A valine on a loop of the target, an aspartyl protease from Eubacteriales, lies where CDR1 and CDR2 of the starting nanobody meet. Around it, the site mixes hydrophobic side chains with acidic ones.

Target sequence: MEKLIYKNGLLYTNVFLSHDGKEVIVEDVIIDTGAFHTIISPVFLEKLDTEVSLDDEIINAYGLGGGMCSSLRKRIDKIGIGGINIEDMRIDFGEIDPEDRVNGLIGLDFLKAAKIIIDIDENKIFLKD

Starting nanobody: EVQLVESGGGVVQPGGSLRLSCAASGFTSILFIDYWYRQAAGIERELIAAITNRGATKYVDSVKGRFTISRDNSENTMYLQMNSLRAEDTGLYYCARFSLYRDSRGRTLGVASWGQGTLVTVSS

Here is the predicted structure of the unmutated complex.
């Protein structure tokens, strides 16, 4: 069971990333059941200082306001919320919020793989079993 | 914007060598990854090699030991040295870059750029 922070109409959490022996905590990540792909701000790709991978994928994204932005889809050794971890998940490093108020979003890819139950009344997440 | 221009393609016999270049121009990046892709006729584009601005490299097994990716950071140019070429290496070779840069407001953005491609033909 992990507590979320409800503010500004959104549910926030911290996300742990581990890749190639490097670790980072991403703060101000929202839970977004309306998204499939988990997306993290590109600044955290730099902070992970990761090696290049052959299964990296460049994703061309529709740009709000007419600008073209791209994401890098990358396999990460571990992504987690509190004690809830998924290994070998492919997540996107790309722009989420032009005003930089949100550092990432957790999509259905994580939520379904981790078998998450969301308690919206108490702002908590659990494992199904 | 980063603009990429490939050069160095041509016709070569099996067992021969070619050196491809990818010259980049445009804004300064805090981190970038350069890629070589190739595309044979009627087949999807495949990633074959990659190099970071810090020099870390990766290759697919089919080219490992035969191809060498390198960079000249002072010229902002990436190279692909292709040795022991085989007929199955024939195709259109593209460079691509994924860059992180900071805009004038301090925001970090990801930008991808693609070159136009250079043709490599390996035939007897």
């Amino acid at each position: 069971m992990e507590k979320l922070i409800y503010k500004n109409g959104l549910l926030y959490t911290n996300v742990f990333l581990s890749h190639d022996g490097k670790e980072v905590i991403v703060e101000d990540v929202i839970i977004d059941t309306g998204a499939f792909h988990t997306i993290i701000s590109p600044v955290f790709l730099e902070k992970l200082d990761t090696e290049v991978s052959l299964d990296d994928e460049i994703i061309n994204a529709y740009g709000l306001g007419g600008g073209m932005c791209s994401s890098l889809r990358k396999r990460i050794d571990k992504i987690g919320i509190g004690g809830i971890n998924i290994e070998d998940m492919r997540i996107d490093f790309g722009e989420i919020d032009p005003e930089d108020r949100v550092n990432g979003l957790i999509g259905l890819d994580f939520l379904k793989a981790a078998k998450i139950i969301i308690d919206i009344d108490e702002n908590k997440i659990f494992l199904k079993d | 914007e980063v603009q990429l221009v490939e050069s160095g393609g041509g016709v070569v016999q099996p067992g021969g060598s070619l050196r491809l270049s990818c010259a980049a121009s445009g804004f300064t990046s805090i981190l970038f990854i350069d890629y070589w892709y190739r595309q044979a006729a009627g087949i999807e584009r495949e990633l074959i090699a990659a190099i970071t601005n810090r020099g870390a490299t990766k290759y697919v097994d089919s080219v490992k030991g035969r191809f060498t990716i390198s960079r000249d950071n002072s010229e902002n140019t990436m190279y692909l040295q292709m040795n022991s070429l085989r007929a199955e290496d024939t195709g259109l070779y593209y460079c691509a870059r994924f860059s992180l840069y900071r805009d004038s407001r301090g925001r970090t953005l990801g930008v991808a750029s693609w070159g136009q491609g250079t043709l490599v033909t390996v035939s007897s």

All structures and effects described here come from comparing computed models, and none is measured. Each variant is made from the best design so far and ranked against it.

## Trial 1: A50F/R107W

The binder's A50 rests against that valine, target V52, while its R107 pairs with target E95 and touches P98. Edited by A50F/R107W, the binder is predicted to bind far less strongly. No reliable pose emerges. Crowding at V52 and loss of the salt bridge are both plausible causes, and the starting design stays.

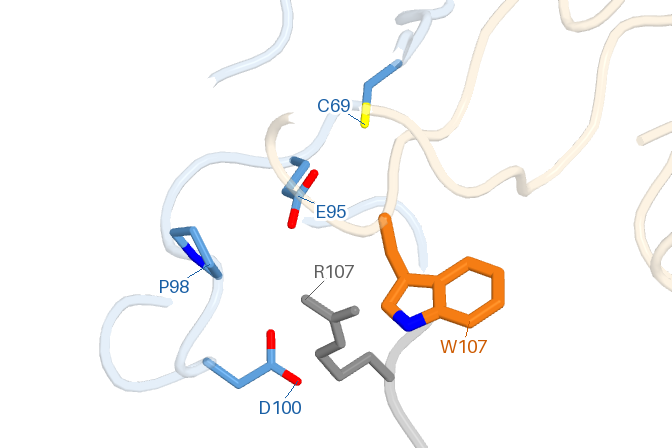
R107W laid onto the earlier pose near target E95, P98 and D100, with the old side chain gray, the new one orange and target residues blue. Each close-up shows one of several predicted models, with close polar atoms joined by dashes; the discussion ignores those that don't recur across predictions.

## Trial 2: F98W/G110S

In CDR3, F98 lies against target S70, S71 and L72, and G110 bonds backbone to backbone with S70. If the binder takes on F98W/G110S, its predicted engagement is greatly enhanced, and both changes are carried forward.

The pose shifts. W98 reaches target L45, V52, I58 and L72, while S110 touches target P42 and hydrogen-bonds to the backbone of S70 and F93. Binder Y35 gains a bond to the backbone of target D56, although binder R54 loses its salt bridge to D49. The larger indole probably fills the hydrophobic cluster better, but the credit cannot be divided between the changes.

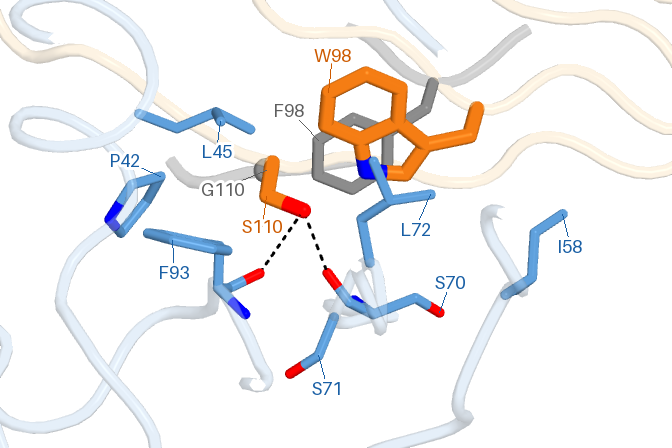
F98W/G110S among target P42, L45, I58, S70, L72 and F93.

## Trial 3: L31D/Y35L

In CDR1, L31 touches target E51 and V52, and Y35 contacts target I58 and the D56 backbone. For L31D/Y35L, the model expects binding to fall, so the pair is dropped. D31 bonds to the backbone of target V52, but L35, though still against I58, has no hydroxyl to offer D56. Binder S110 also loses its bonds to the target backbone. These losses may outweigh the gain.

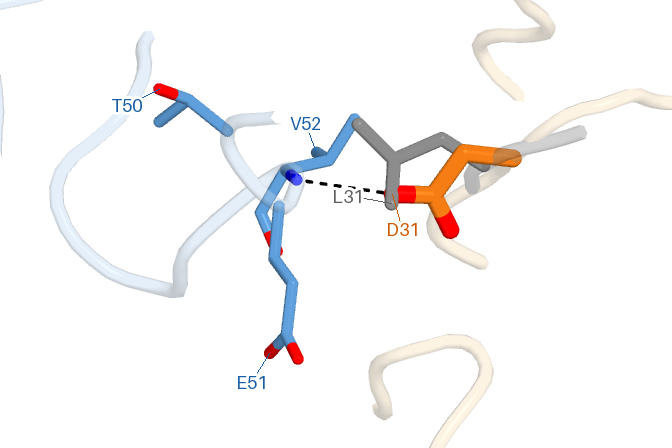
L31D beside target T50, E51 and V52.

## Trial 4: F32L/A50Y

Binder F32 and A50 only graze target V52 and L54, respectively. In summary, F32L/A50Y is a large predicted setback. The variant cannot be placed with confidence. Both aromatic replacements of A50 fare badly, suggesting limited room, though neither is tested alone.

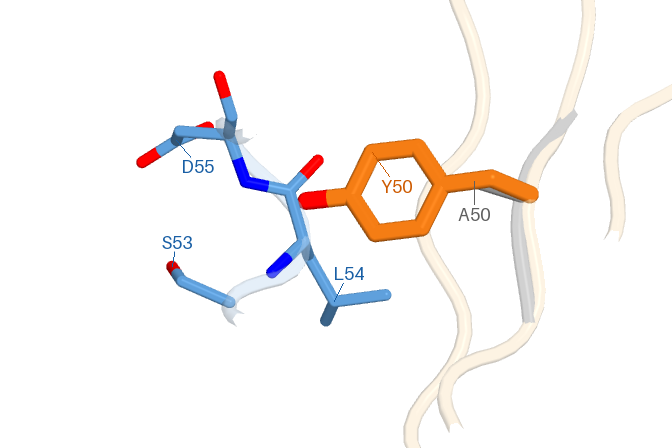
A50Y laid onto the earlier pose beside target S53, L54 and D55.

## Trial 5: S110H

Binder S110 sits against target P42 and bonds to the backbone of S70 and F93. Edited by S110H, the binder is expected to bind far more weakly. The model finds no convincing pose, perhaps because an imidazole ring cannot fit so close to the target's main chain. Serine stays.

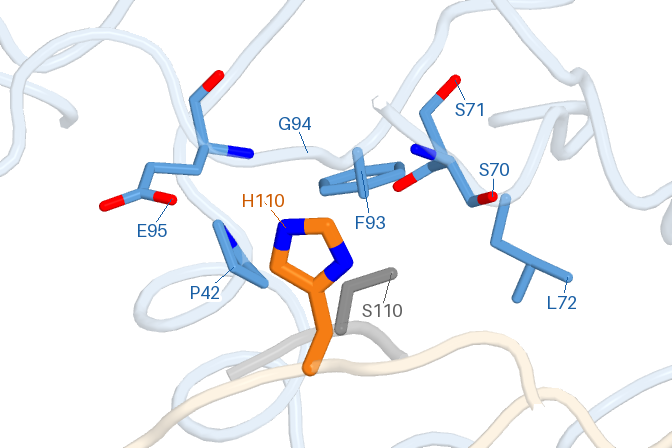
S110H among target P42, S70, F93 and E95.

## Trial 6: T108M

In CDR3, T108 touches target P42, V43 and E46 and hydrogen-bonds to E46. If the binder takes on T108M, its modelled engagement is severely impaired. M108 retains only V43, and CDR2 contacts rearrange. A short polar side chain seems to suit this target helix better than a long one with no hydrogen-bond donor.

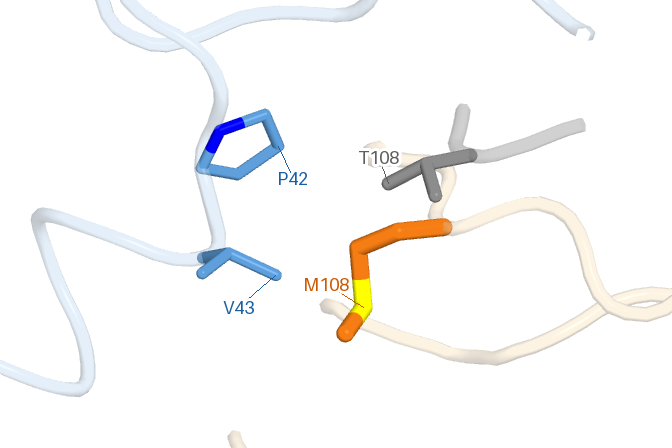
T108M near target P42 and V43, with the old binder laid onto the new pose.

## Trial 7: L109R

The neighbouring binder residue, L109, makes only glancing contact with target P42. For L109R, the model expects binding to rise, and the change is kept. R109 forms salt bridges with target E95 and D100 and bonds to the P98 backbone. Binder R107 also gains bonds to this loop, while S110 trades its bonds to target S70 and F93 for one from its own backbone to E95. A positive charge probably complements this acidic loop as leucine cannot.

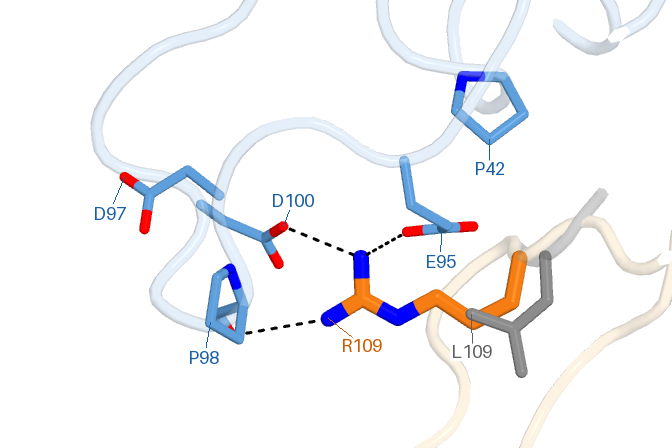
L109R with target P42, E95, P98 and D100.

## Trial 8: N53D

In CDR2, N53 scarcely reaches target V52. In summary, N53D is a predicted improvement, and it is carried forward. D53 remains just as peripheral, so the contacts do not explain the gain.

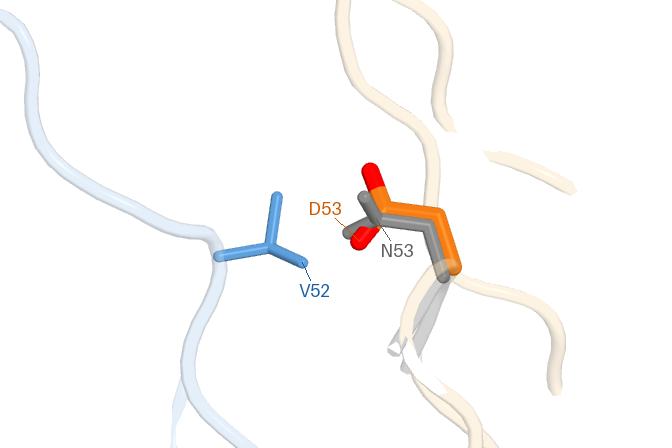
N53D near target V52.

## Trial 9: D53E/S110N

Binder D53 skims target V52, and S110 contacts target P42 and E95. With D53E/S110N, the binder is predicted to bind much less strongly. E53 has no stable partner. N110 touches target P42 and G94 and bonds to the backbone of S70 and E95, but contacts elsewhere with target V52, L54 and I58 are lost. As with histidine, extra bulk at binder position 110 may disturb the fit, although E53 could share the blame.

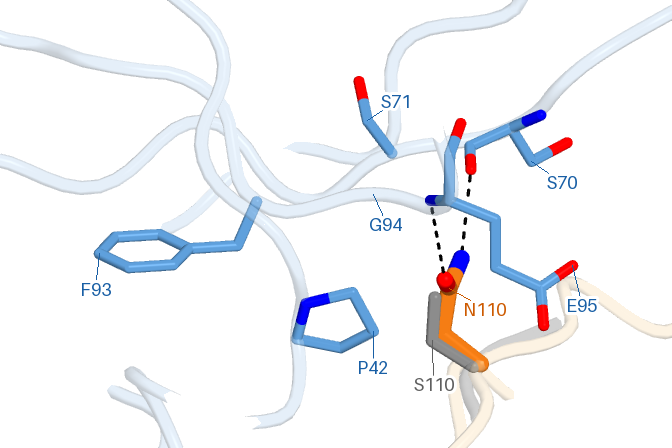
S110N among target P42, S70, G94 and E95.

## Trial 10: R54Y

In CDR2, R54 forms a salt bridge with target E51. If the binder takes on R54Y, its engagement is expected to be roughly preserved. Y54 lies against target E51 and V52 and bonds to the V52 backbone, which may compensate for the lost charge pair. The best design so far keeps arginine.

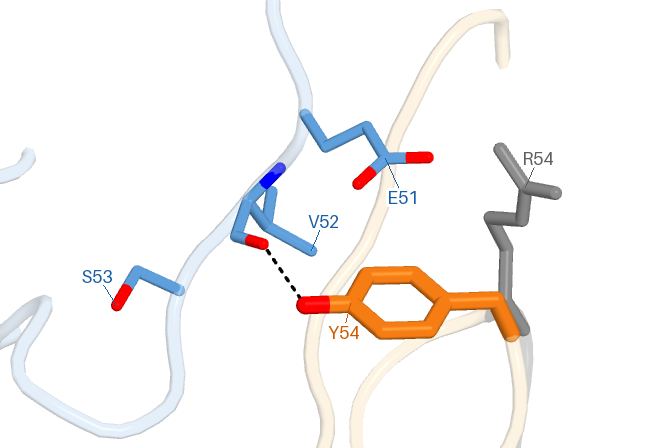
R54Y beside target E51, V52 and S53.

## Trial 11: A56M

Binder A56, also in CDR2, rests on target L54. For A56M, the model expects binding to hold about level. Methionine meets the same leucine and finds no new partner, so its length apparently adds little. Alanine is retained.

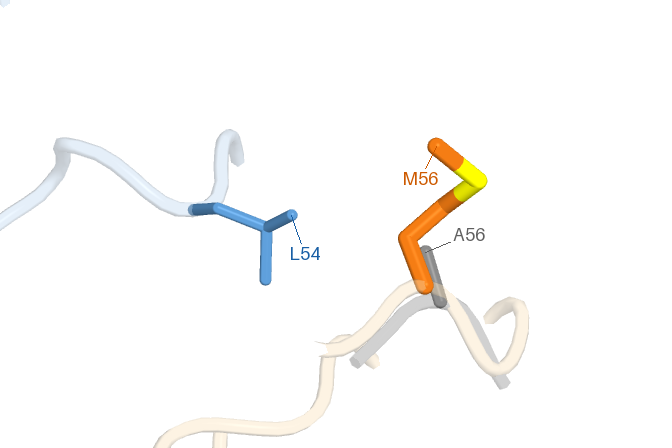
A56M beside target L54.

## Trial 12: F32I

In CDR1, F32 only brushes target V52. In summary, F32I is a large computed setback. I32 is equally marginal, leaving the result unexplained by contacts. The phenyl ring may support the binder's own loops, which would also fit the earlier variant containing F32L.

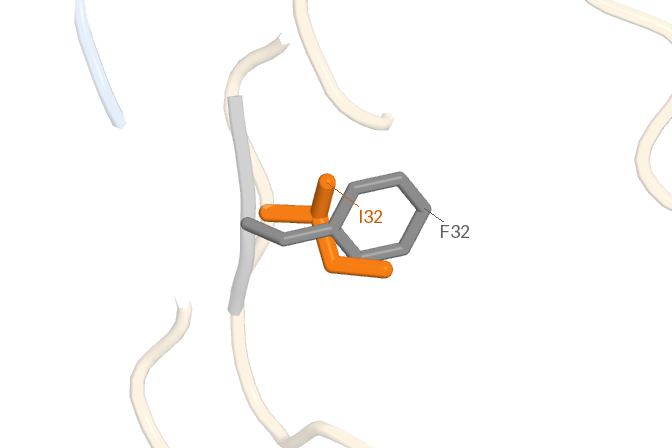
F32I, with no target residue close enough to be drawn.

## Trial 13: T108Y

Binder T108 now touches target V43 and E46, hydrogen-bonding to the latter. Edited by T108Y, the binder is predicted to bind far more weakly. Y108 keeps these contacts, while binder I30 gains contact with E46 and binder L100 loses it. That exchange hardly explains so large a fall, but together with T108M the result suggests that bulk is poorly tolerated here.

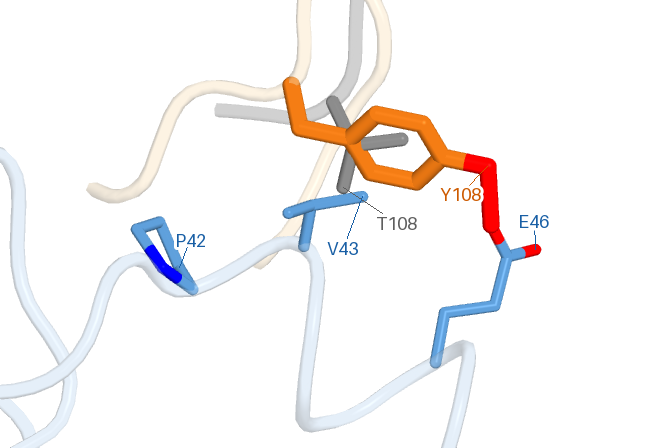
T108Y beside target P42, V43 and E46.

## Trial 14: T52V

In CDR2, T52 lies against target V52 and L54. If the binder takes on T52V, its predicted engagement is impaired. The new valine keeps both contacts, but binder K58 loses its bond to the backbone of target L54. Since threonine and valine are similar in shape, the hydroxyl may help to position CDR2.

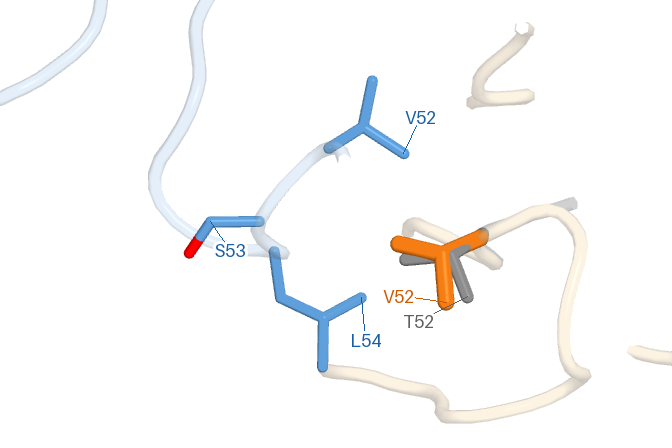
Binder change T52V beside target V52, S53 and L54.

## Trial 15: I33D

In CDR1, I33 presses against target V52. For I33D, the model expects binding to fall sharply. No dependable pose remains, probably because a carboxylate is costly to bury against a hydrophobic side chain.

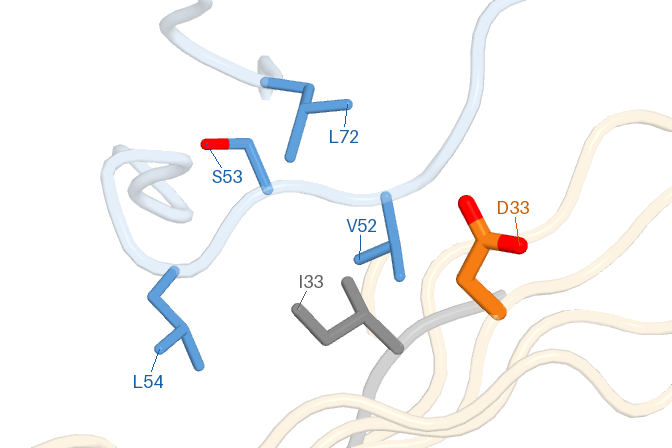
I33D near target V52, L54 and L72.

## The final design and the site

The best design overall carries N53D/F98W/L109R/G110S. It has a confidently modelled interface and is predicted to bind far better than the start.

Final sequence: EVQLVESGGGVVQPGGSLRLSCAASGFTSILFIDYWYRQAAGIERELIAAITDRGATKYVDSVKGRFTISRDNSENTMYLQMNSLRAEDTGLYYCARWSLYRDSRGRTRSVASWGQGTLVTVSS

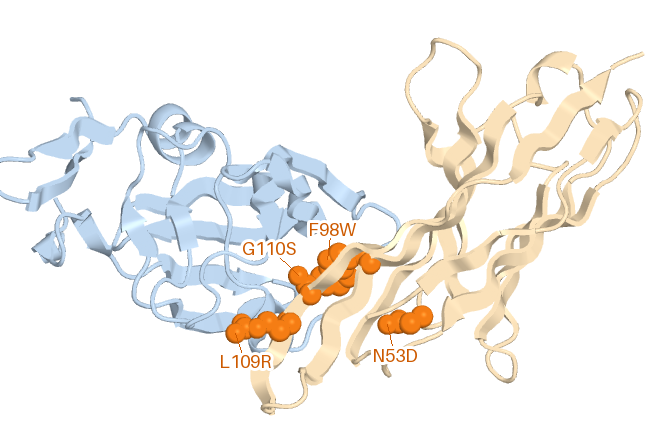
The final complex, with the target pale blue, the binder pale orange and side chains that differ from the start as orange spheres.

The predictions favor a hydrophobic centre, with binder W98 among target L45, V52, I58 and L72, and binder I33 against V52. Around it they favor arginine at binder position 109, facing target E95 and D100, and small hydroxyl-bearing residues in the binder: T108 at the helix, S110 beside target P42, and T52 by target V52 and L54. Binder Y35 appears useful, though it is never changed alone. Binder F32 and D53 are preferred for reasons the contacts do not reveal, while binder positions 54 and 56 tolerate the replacements tried.

The predictions disfavor a negative charge at binder position 33, aliphatic replacements at 32, and bulk at 108, 110 and possibly 50.